Designing a helical minibinder for a head decoration protein

How does a small helical protein grip a surface made mostly of loops and rich in acidic side chains? The site on this head decoration protein from Hyphomicrobiales offers carboxylates, exposed backbone and only scattered hydrophobic patches. Burying polar groups strips away their water, so a binder has to supply new partners in return.

Target sequence: MTTQTMGARDEEFILAELDGALSRSNATLKLGENLAAGTVLEDDGAGKLIACSGDLNTAGDELVTPVAGILCRTTDATDADTDVAILDATSAVKDDLVVYPTESTAGGEKVAVVASLLALGIKVR

Starting binder, 64 residues: SEKEVALVLRRIRKDGRWLERMMARVEATEDEEKREKLFMSVMKQHMEVMEASEKKMKEILARN

Structure prediction before any mutation:
């Protein structure tokens, strides 16, 4: 018997999206990132994507850096910037397959991430 | 505004943590040629974030 549990399947988190990849964009995953499909992403300030930190503003109710999208495929950019597809428009995703910031705790960061996703048109179900 | 300044400061902090992680990888890289290439790429991207952050901060301060 062979065990084959090596991580989330590419695009499995996507429940629905617009035809013709209209819900997706091309982007660059920054050198040093090694991320699973479904990881929520943010811009590094210079046009490359990194894992969303979940950092909240002083009031604690909004992300400092809004979500840029969700990584469609598991991608290893350890050694170089890597071209990726991200889900960044009208779509629906499975909550339990989305990879939220690891610094998240009991609520505020995840709630803010979900709100930021909704602002892109991405519904978390 | 305070939100815009907070954004820039958080980007600088995240870049610092990224840089720290990447320099550890540079030091751990045994192949000298690969290590040097990685170092140059890391420093280039660090400088890009710092330049973008400085530009954004100057824009914010000029409005205020």

The structures and outcomes here all come from computation, with nothing measured in an assay. Each variant is made from the best design so far and compared with it, and every substitution is in the binder.

What does Arg11 to Tyr, in the first helix, do to binding?

Prediction: Nothing notable; binding holds steady. Arginine lies against the target's Gly45, and tyrosine covers both Gly45 and Asp44. The extra contact brings no clear gain, so Arg11 stays.

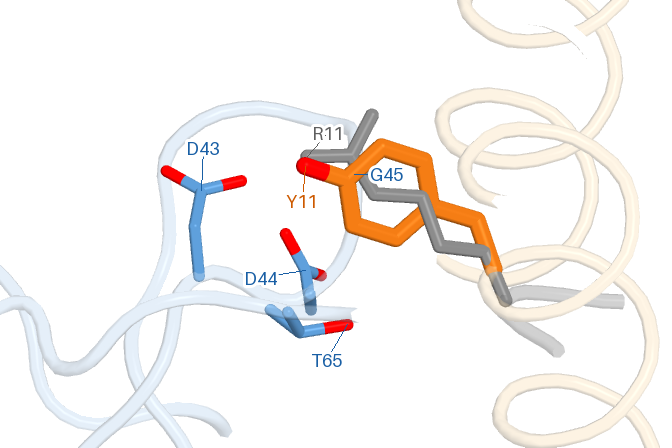
Arg11 to Tyr near target Asp44 and Gly45, with the old side chain in gray, the new one in orange and target residues in blue. Throughout, dashed lines are the polar contacts of just the one model drawn; the text counts only contacts that most of the models share.

Does Met40 to Glu, in the second helix, push affinity up or down?

Prediction: Neither direction, it seems. Neither side chain makes lasting contact with the target, which probably explains why the added charge matters little. Met40 stays.

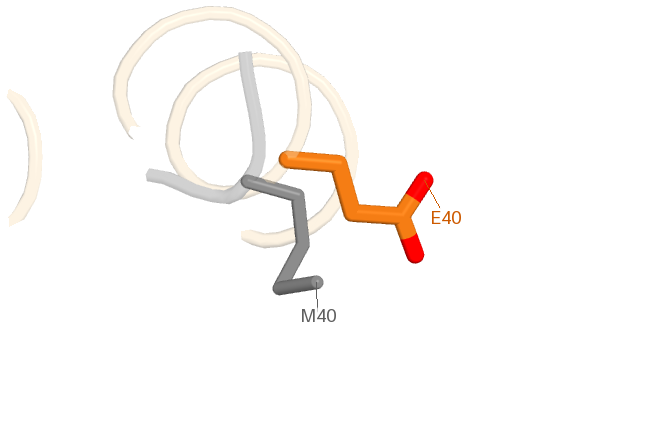
Met40 to Glu, with no target residue close enough to draw.

Is Met22 to Leu, in the first helix, affinity-enhancing, affinity-reducing or neutral?

Prediction: Affinity-enhancing. Methionine touches target Leu31 and Gly32, while leucine touches only Gly32, and the binder's Arg11 now reaches target Asp44. The contacts do not readily explain the gain, though a less flexible side chain may settle against the loop at lower cost. Leu22 is carried forward.

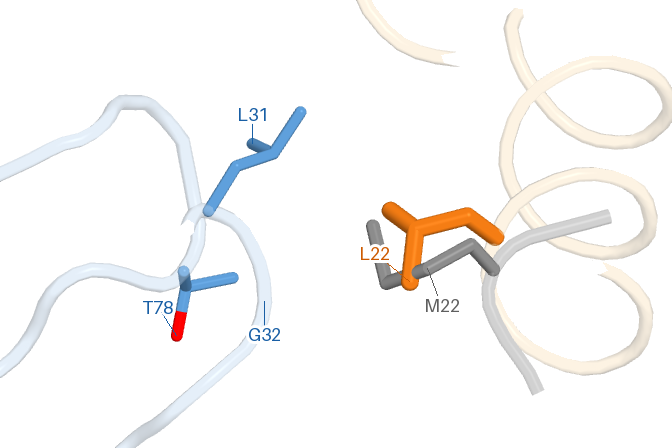
Met22 to Leu beside target Leu31, Gly32 and Thr78.

How does Lys3 to Arg, near the start of the first helix, affect binding?

Prediction: It weakens binding. Both side chains form a salt bridge with target Glu62, so the contacts leave the loss unexplained. Lys3 stays.

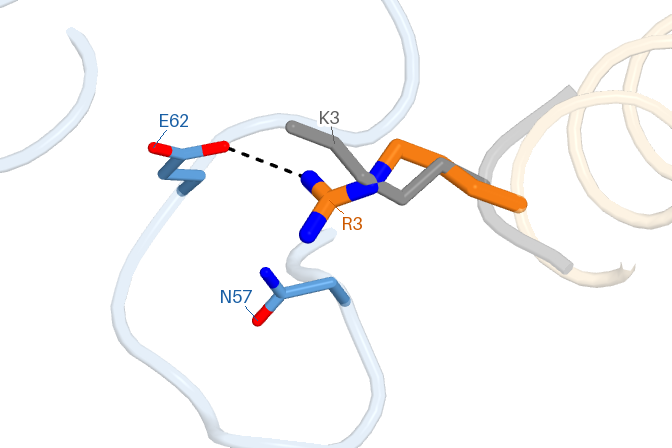
Lys3 to Arg near target Asn57 and Glu62.

Which way does Arg11 to Leu move affinity?

Prediction: Sharply down. Arginine rests on target Asp44 and Gly45, whereas leucine only grazes Gly45 and Thr65. Contacts change along the helix: Lys3 loses target Glu62, Leu7 loses Thr65, and Arg10 trades Asp55 for Leu56 and Asn57. Leucine may sit poorly against this polar loop and shift the helix. Arg11 stays.

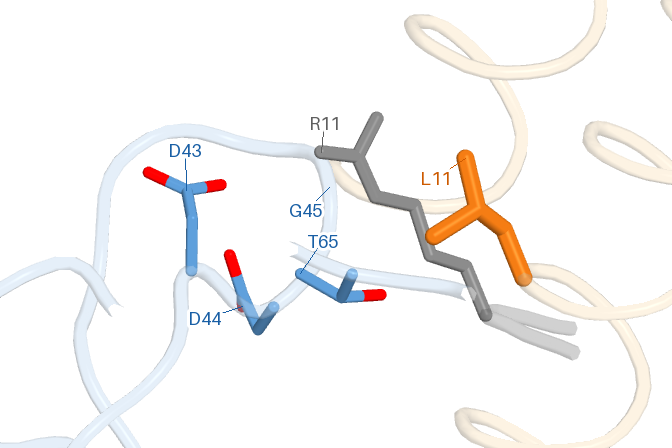
Arg11 to Leu near target Asp44, Gly45 and Thr65.

How should a variant combining Leu7 to Tyr, Arg11 to Asn and Arg25 to Gln, all in the first helix, be classified?

Prediction: Affinity-enhancing. Tyr7 keeps leucine's contacts with target Val64 and Thr65, while Asn11 touches Gly45 but gives up Asp44. Gln25 retains arginine's hydrogen bond to the target's Thr78 backbone and replaces the salt bridge to Asp79 with a hydrogen bond. No one substitution can take the credit, and all three are carried forward.

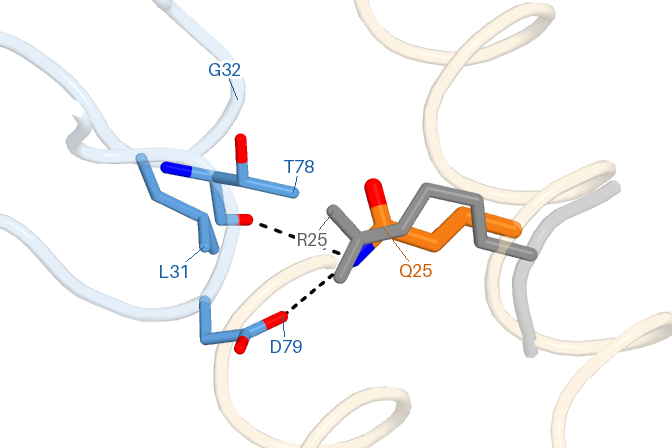
Arg25 to Gln near target Thr78 and Asp79.

What do Asn11 to Tyr, Arg21 to Lys and Leu22 to Met together do to binding?

Prediction: They weaken it greatly. Tyr11 spreads from target Gly45 onto Asp44 and Thr65, and Met22 touches Leu31 and Gly32, as leucine does in this design. Lys21 keeps arginine's hydrogen bond to the target's Gly32 backbone but loses the salt bridge to Glu33. That loss and the reversal of the earlier gain at position 22 are plausible causes, though neither is isolated here. None is kept.

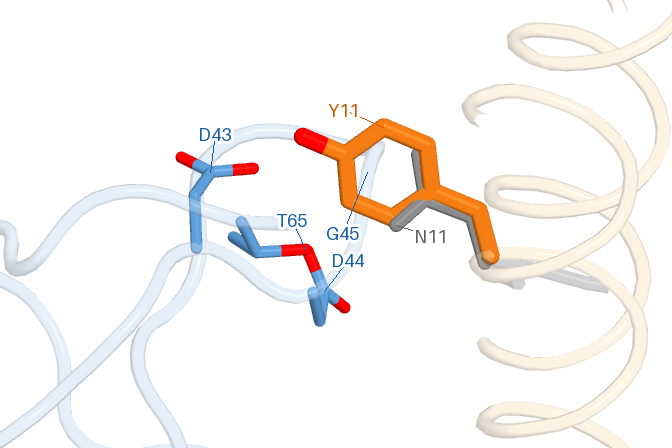
Asn11 to Tyr near target Asp44, Gly45 and Thr65.

Does Asn11 to Leu raise or lower affinity?

Prediction: It lowers it. Both residues touch target Gly45, but with leucine the binder's Lys3, Arg10 and Lys14 lose contact with target Glu62, Asp55 and Ile50, respectively. A new salt bridge from Arg17 to Asp55 does not make up the difference. Leucine again appears to unsettle its neighbors, and Asn11 stays.

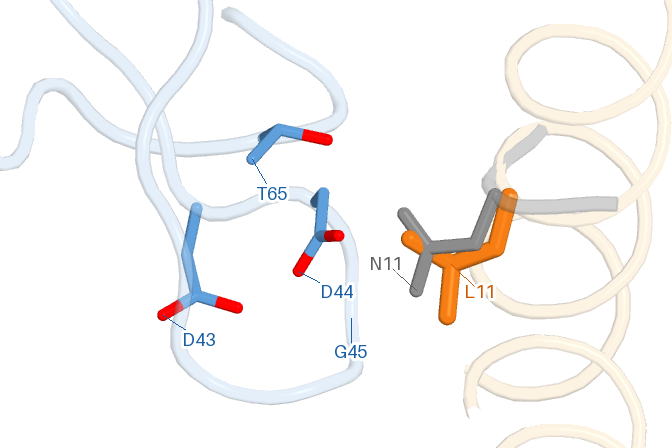
Asn11 to Leu near target Asp43, Asp44 and Gly45.

Is Glu20 to Lys, in the first helix, enhancing, reducing or neutral?

Prediction: Neutral. Neither residue engages the target. Extra positive charge seems to offer little without a partner nearby, even against an acidic site. Glu20 stays.

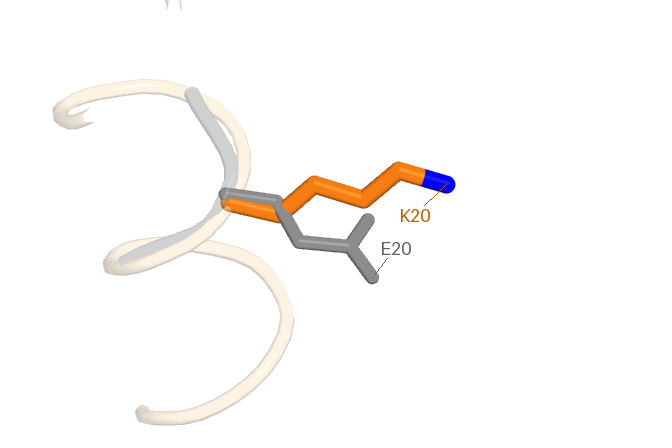
Glu20 to Lys, with no target residue near enough to show.

What happens to binding with Tyr7 to Leu, Arg21 to Lys and Gln25 to Glu?

Prediction: It weakens. Leu7 still touches target Val64 and Thr65, but Lys21 again lacks the salt bridge to Glu33. Glu25 loses glutamine's hydrogen bonds to target Thr78 and Asp79, plausibly because a carboxylate is a poor hydrogen bond donor and repels aspartate. The blame cannot be divided, and none is kept.

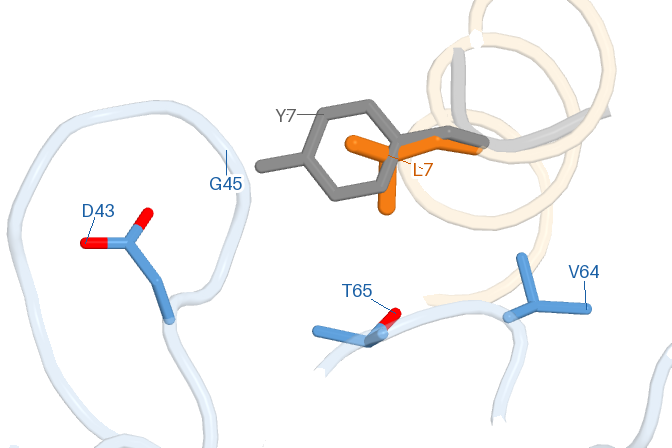
Tyr7 to Leu beside target Val64 and Thr65.

Do Lys14 to His and Gln25 to Met in the first helix, with Gln45 to His in the second, push affinity up or down?

Prediction: Neither, it appears. His14 only brushes target Ile50, giving up lysine's salt bridge to Glu42 and hydrogen bonds to Asp43 and Thr65, although the binder's Arg10 now pairs with Glu42. Met25 leans on target Thr78 without glutamine's hydrogen bonds. His45 preserves the hydrogen bonds to target Lys48 and Asp81 and adds contact with Lys30 and Leu31. Gains may offset losses, and none is kept.

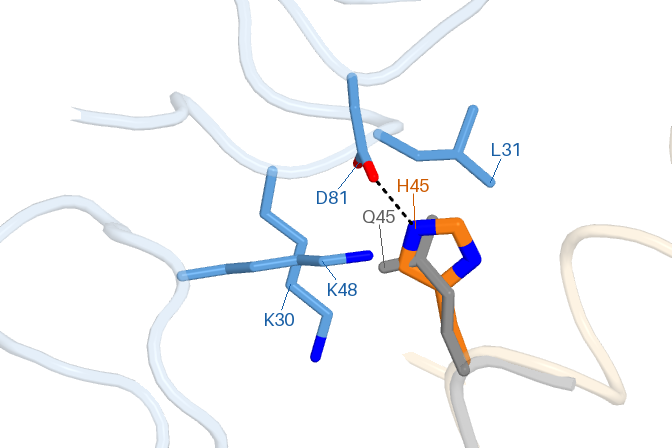
Gln45 to His among target Lys30, Leu31, Lys48 and Asp81.

How would Val49 to Tyr, in the second helix, be classified?

Prediction: Strongly affinity-reducing. Valine skims target Lys30, Asp44 and Ala46, while tyrosine presses on Asp44 and Ala46 and hydrogen bonds to the Asp44 backbone. Meanwhile the binder's Lys3, Tyr7 and Arg10 lose target Glu62, Thr65 and Asp55, respectively. The ring may act as a wedge that displaces the first helix. Val49 stays.

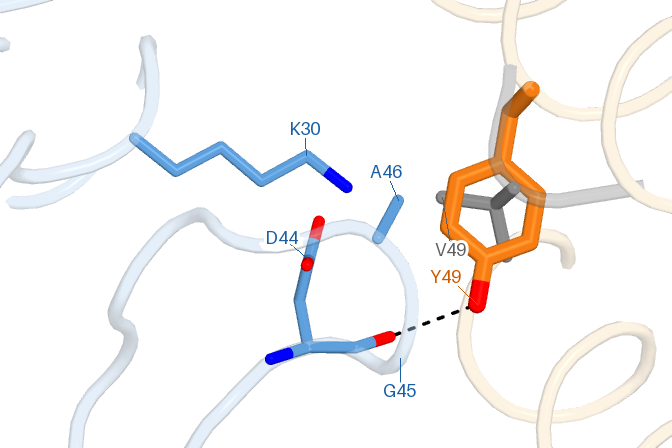
Val49 to Tyr near target Lys30, Asp44 and Ala46.

What do Lys3 to Val, Leu38 to Met and Gln45 to Arg do to binding?

Prediction: They weaken it. Val3 forfeits the salt bridge to target Glu62, while Met38, in the second helix, keeps leucine's contact with Leu31. Arg45 forms a salt bridge with target Asp81 but places a positive charge beside Lys48, where glutamine hydrogen bonds to both. The lost pairing and the repulsion may each contribute. None is kept.

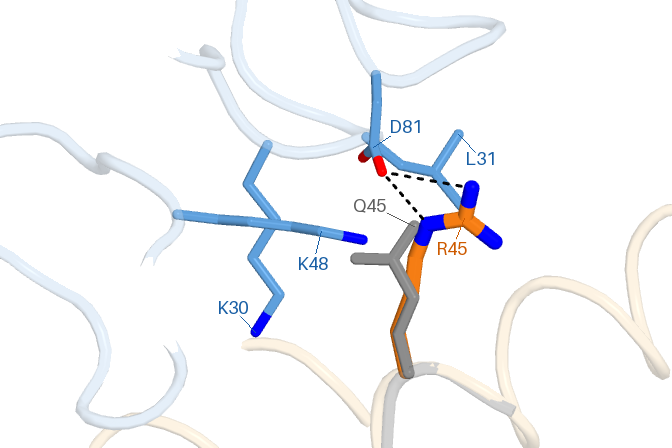
Gln45 to Arg near target Lys48 and Asp81.

Does affinity go up or down with Asn11 to Ala?

Prediction: Neither direction, it seems. Asparagine rests on target Gly45, while alanine just skims Asp44 and Gly45. The binder's Tyr7 gains target Pro66, and Lys14 loses Ile50. The amide appears dispensable, so leucine's trouble probably involves its shape as well as its lack of polarity. Asn11 stays.

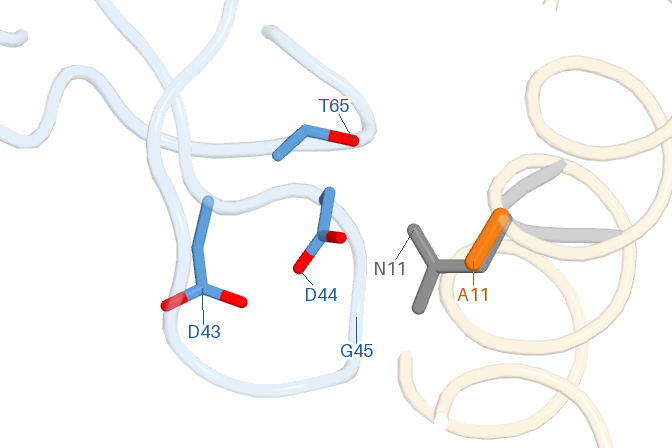
Asn11 to Ala near target Asp44 and Gly45.

Is Val42 to Ala, in the second helix, enhancing, reducing or neutral?

Prediction: Neutral. Both side chains make only glancing contact with target Leu31, suggesting that the position contributes little. The binder's Leu22 loses target Gly32 without a clear penalty. Val42 stays.

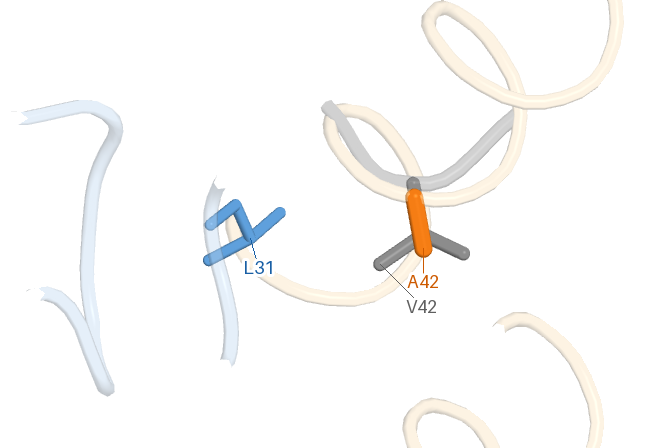
Val42 to Ala near target Leu31.

What does Ala6 to Arg, in the first helix, do to binding?

Prediction: Nothing notable. Alanine hardly reaches target Val64, while arginine lies against it and hydrogen bonds to Thr58. The cost of ordering a long, flexible side chain may cancel the benefit. Ala6 stays.

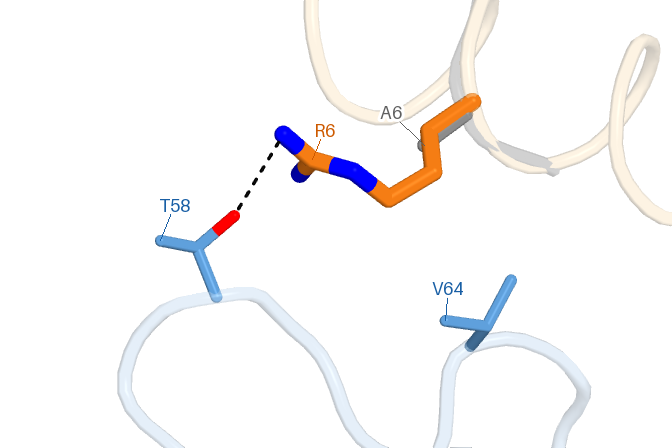
Ala6 to Arg near target Thr58 and Val64.

Does Tyr7 to Phe push affinity up or down?

Prediction: Down. Phenylalanine keeps the contact with target Thr65 but loses Val64. Only the hydroxyl differs, and it has no evident hydrogen bond to the target, so it may help by positioning the ring or by meeting water. Tyr7 stays.

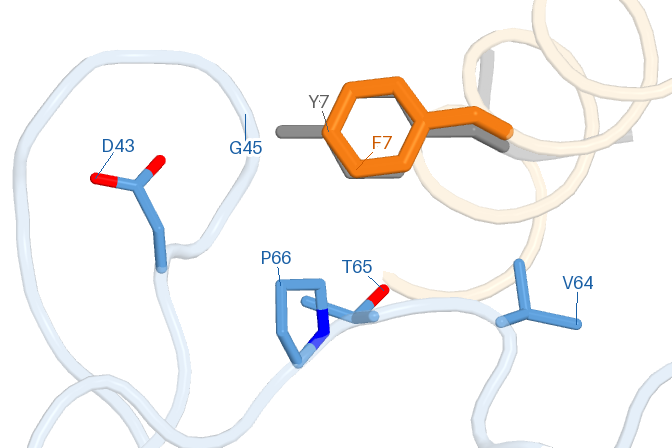
Tyr7 to Phe near target Val64, Thr65 and Pro66.

How should Arg10 to Asn, in the first helix, be classified?

Prediction: Affinity-enhancing. Asparagine keeps arginine's contacts with target Asp55 and Val64, exchanging the salt bridge to Asp55 for a hydrogen bond. The binder's Arg17 gains a salt bridge to Asp55, while Leu22 loses target Leu31. The shorter side chain may let Asn10 and Arg17 share the carboxylate. Asn10 is carried forward.

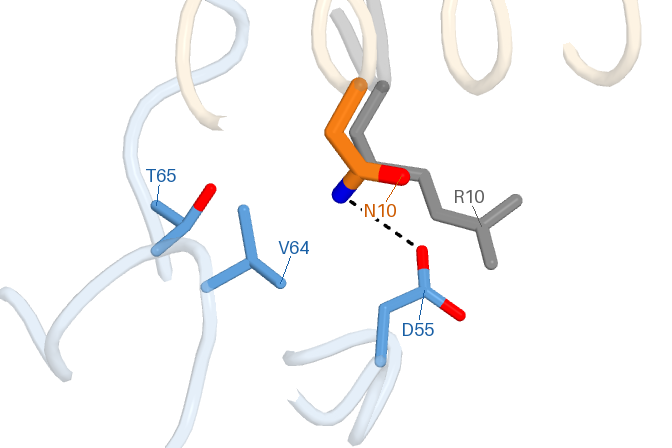
Arg10 to Asn near target Asp55, Val64 and Thr65.

This last variant is the best design overall, carrying Leu7 to Tyr, Arg10 to Asn, Arg11 to Asn, Met22 to Leu and Arg25 to Gln. It is predicted to bind far better than the starting design, with a confidently modelled interface.

Final binder: SEKEVAYVLNNIRKDGRWLERLMAQVEATEDEEKREKLFMSVMKQHMEVMEASEKKMKEILARN

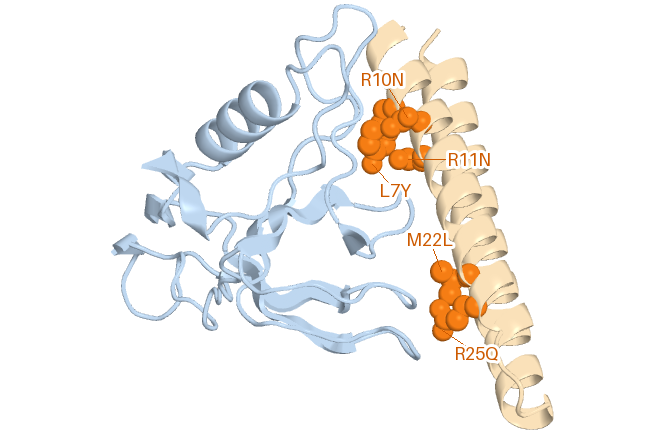
The final complex, with the target in pale blue, the binder in pale orange and the side chains that differ from the start as orange spheres.

So what does this target want from a binder? The predictions favor a first helix that pairs positive charges with particular target carboxylates: Lys3 with Glu62, Lys14 with Glu42, Arg17 with Asp55 and Arg21 with Glu33. Between these, they favor tyrosine at position 7 against target Thr65, asparagine at 10 beside Asp55, and leucine at 22 against Gly32. Position 11 accepts asparagine or alanine, and Gln25, never tested alone, hydrogen bonds to the target's Thr78 backbone. The binder's Trp18 lies across target Lys30 and Leu31 but is never varied.

On the second helix, the modelled interface uses Leu38 against target Leu31, Glu48 paired with target Lys48, and an uncharged hydrogen bonding side chain at 45 between target Lys48 and Asp81.

The predictions disfavor arginine at 3, phenylalanine at 7, leucine at 11 and tyrosine at 49. Valine at 3, lysine at 21, glutamate at 25 and arginine at 45 are also suspect, though only from combined substitutions. Above all, they favor side chains that fit while leaving the first helix's other pairings in place, since added contact alone brings no reliable gain.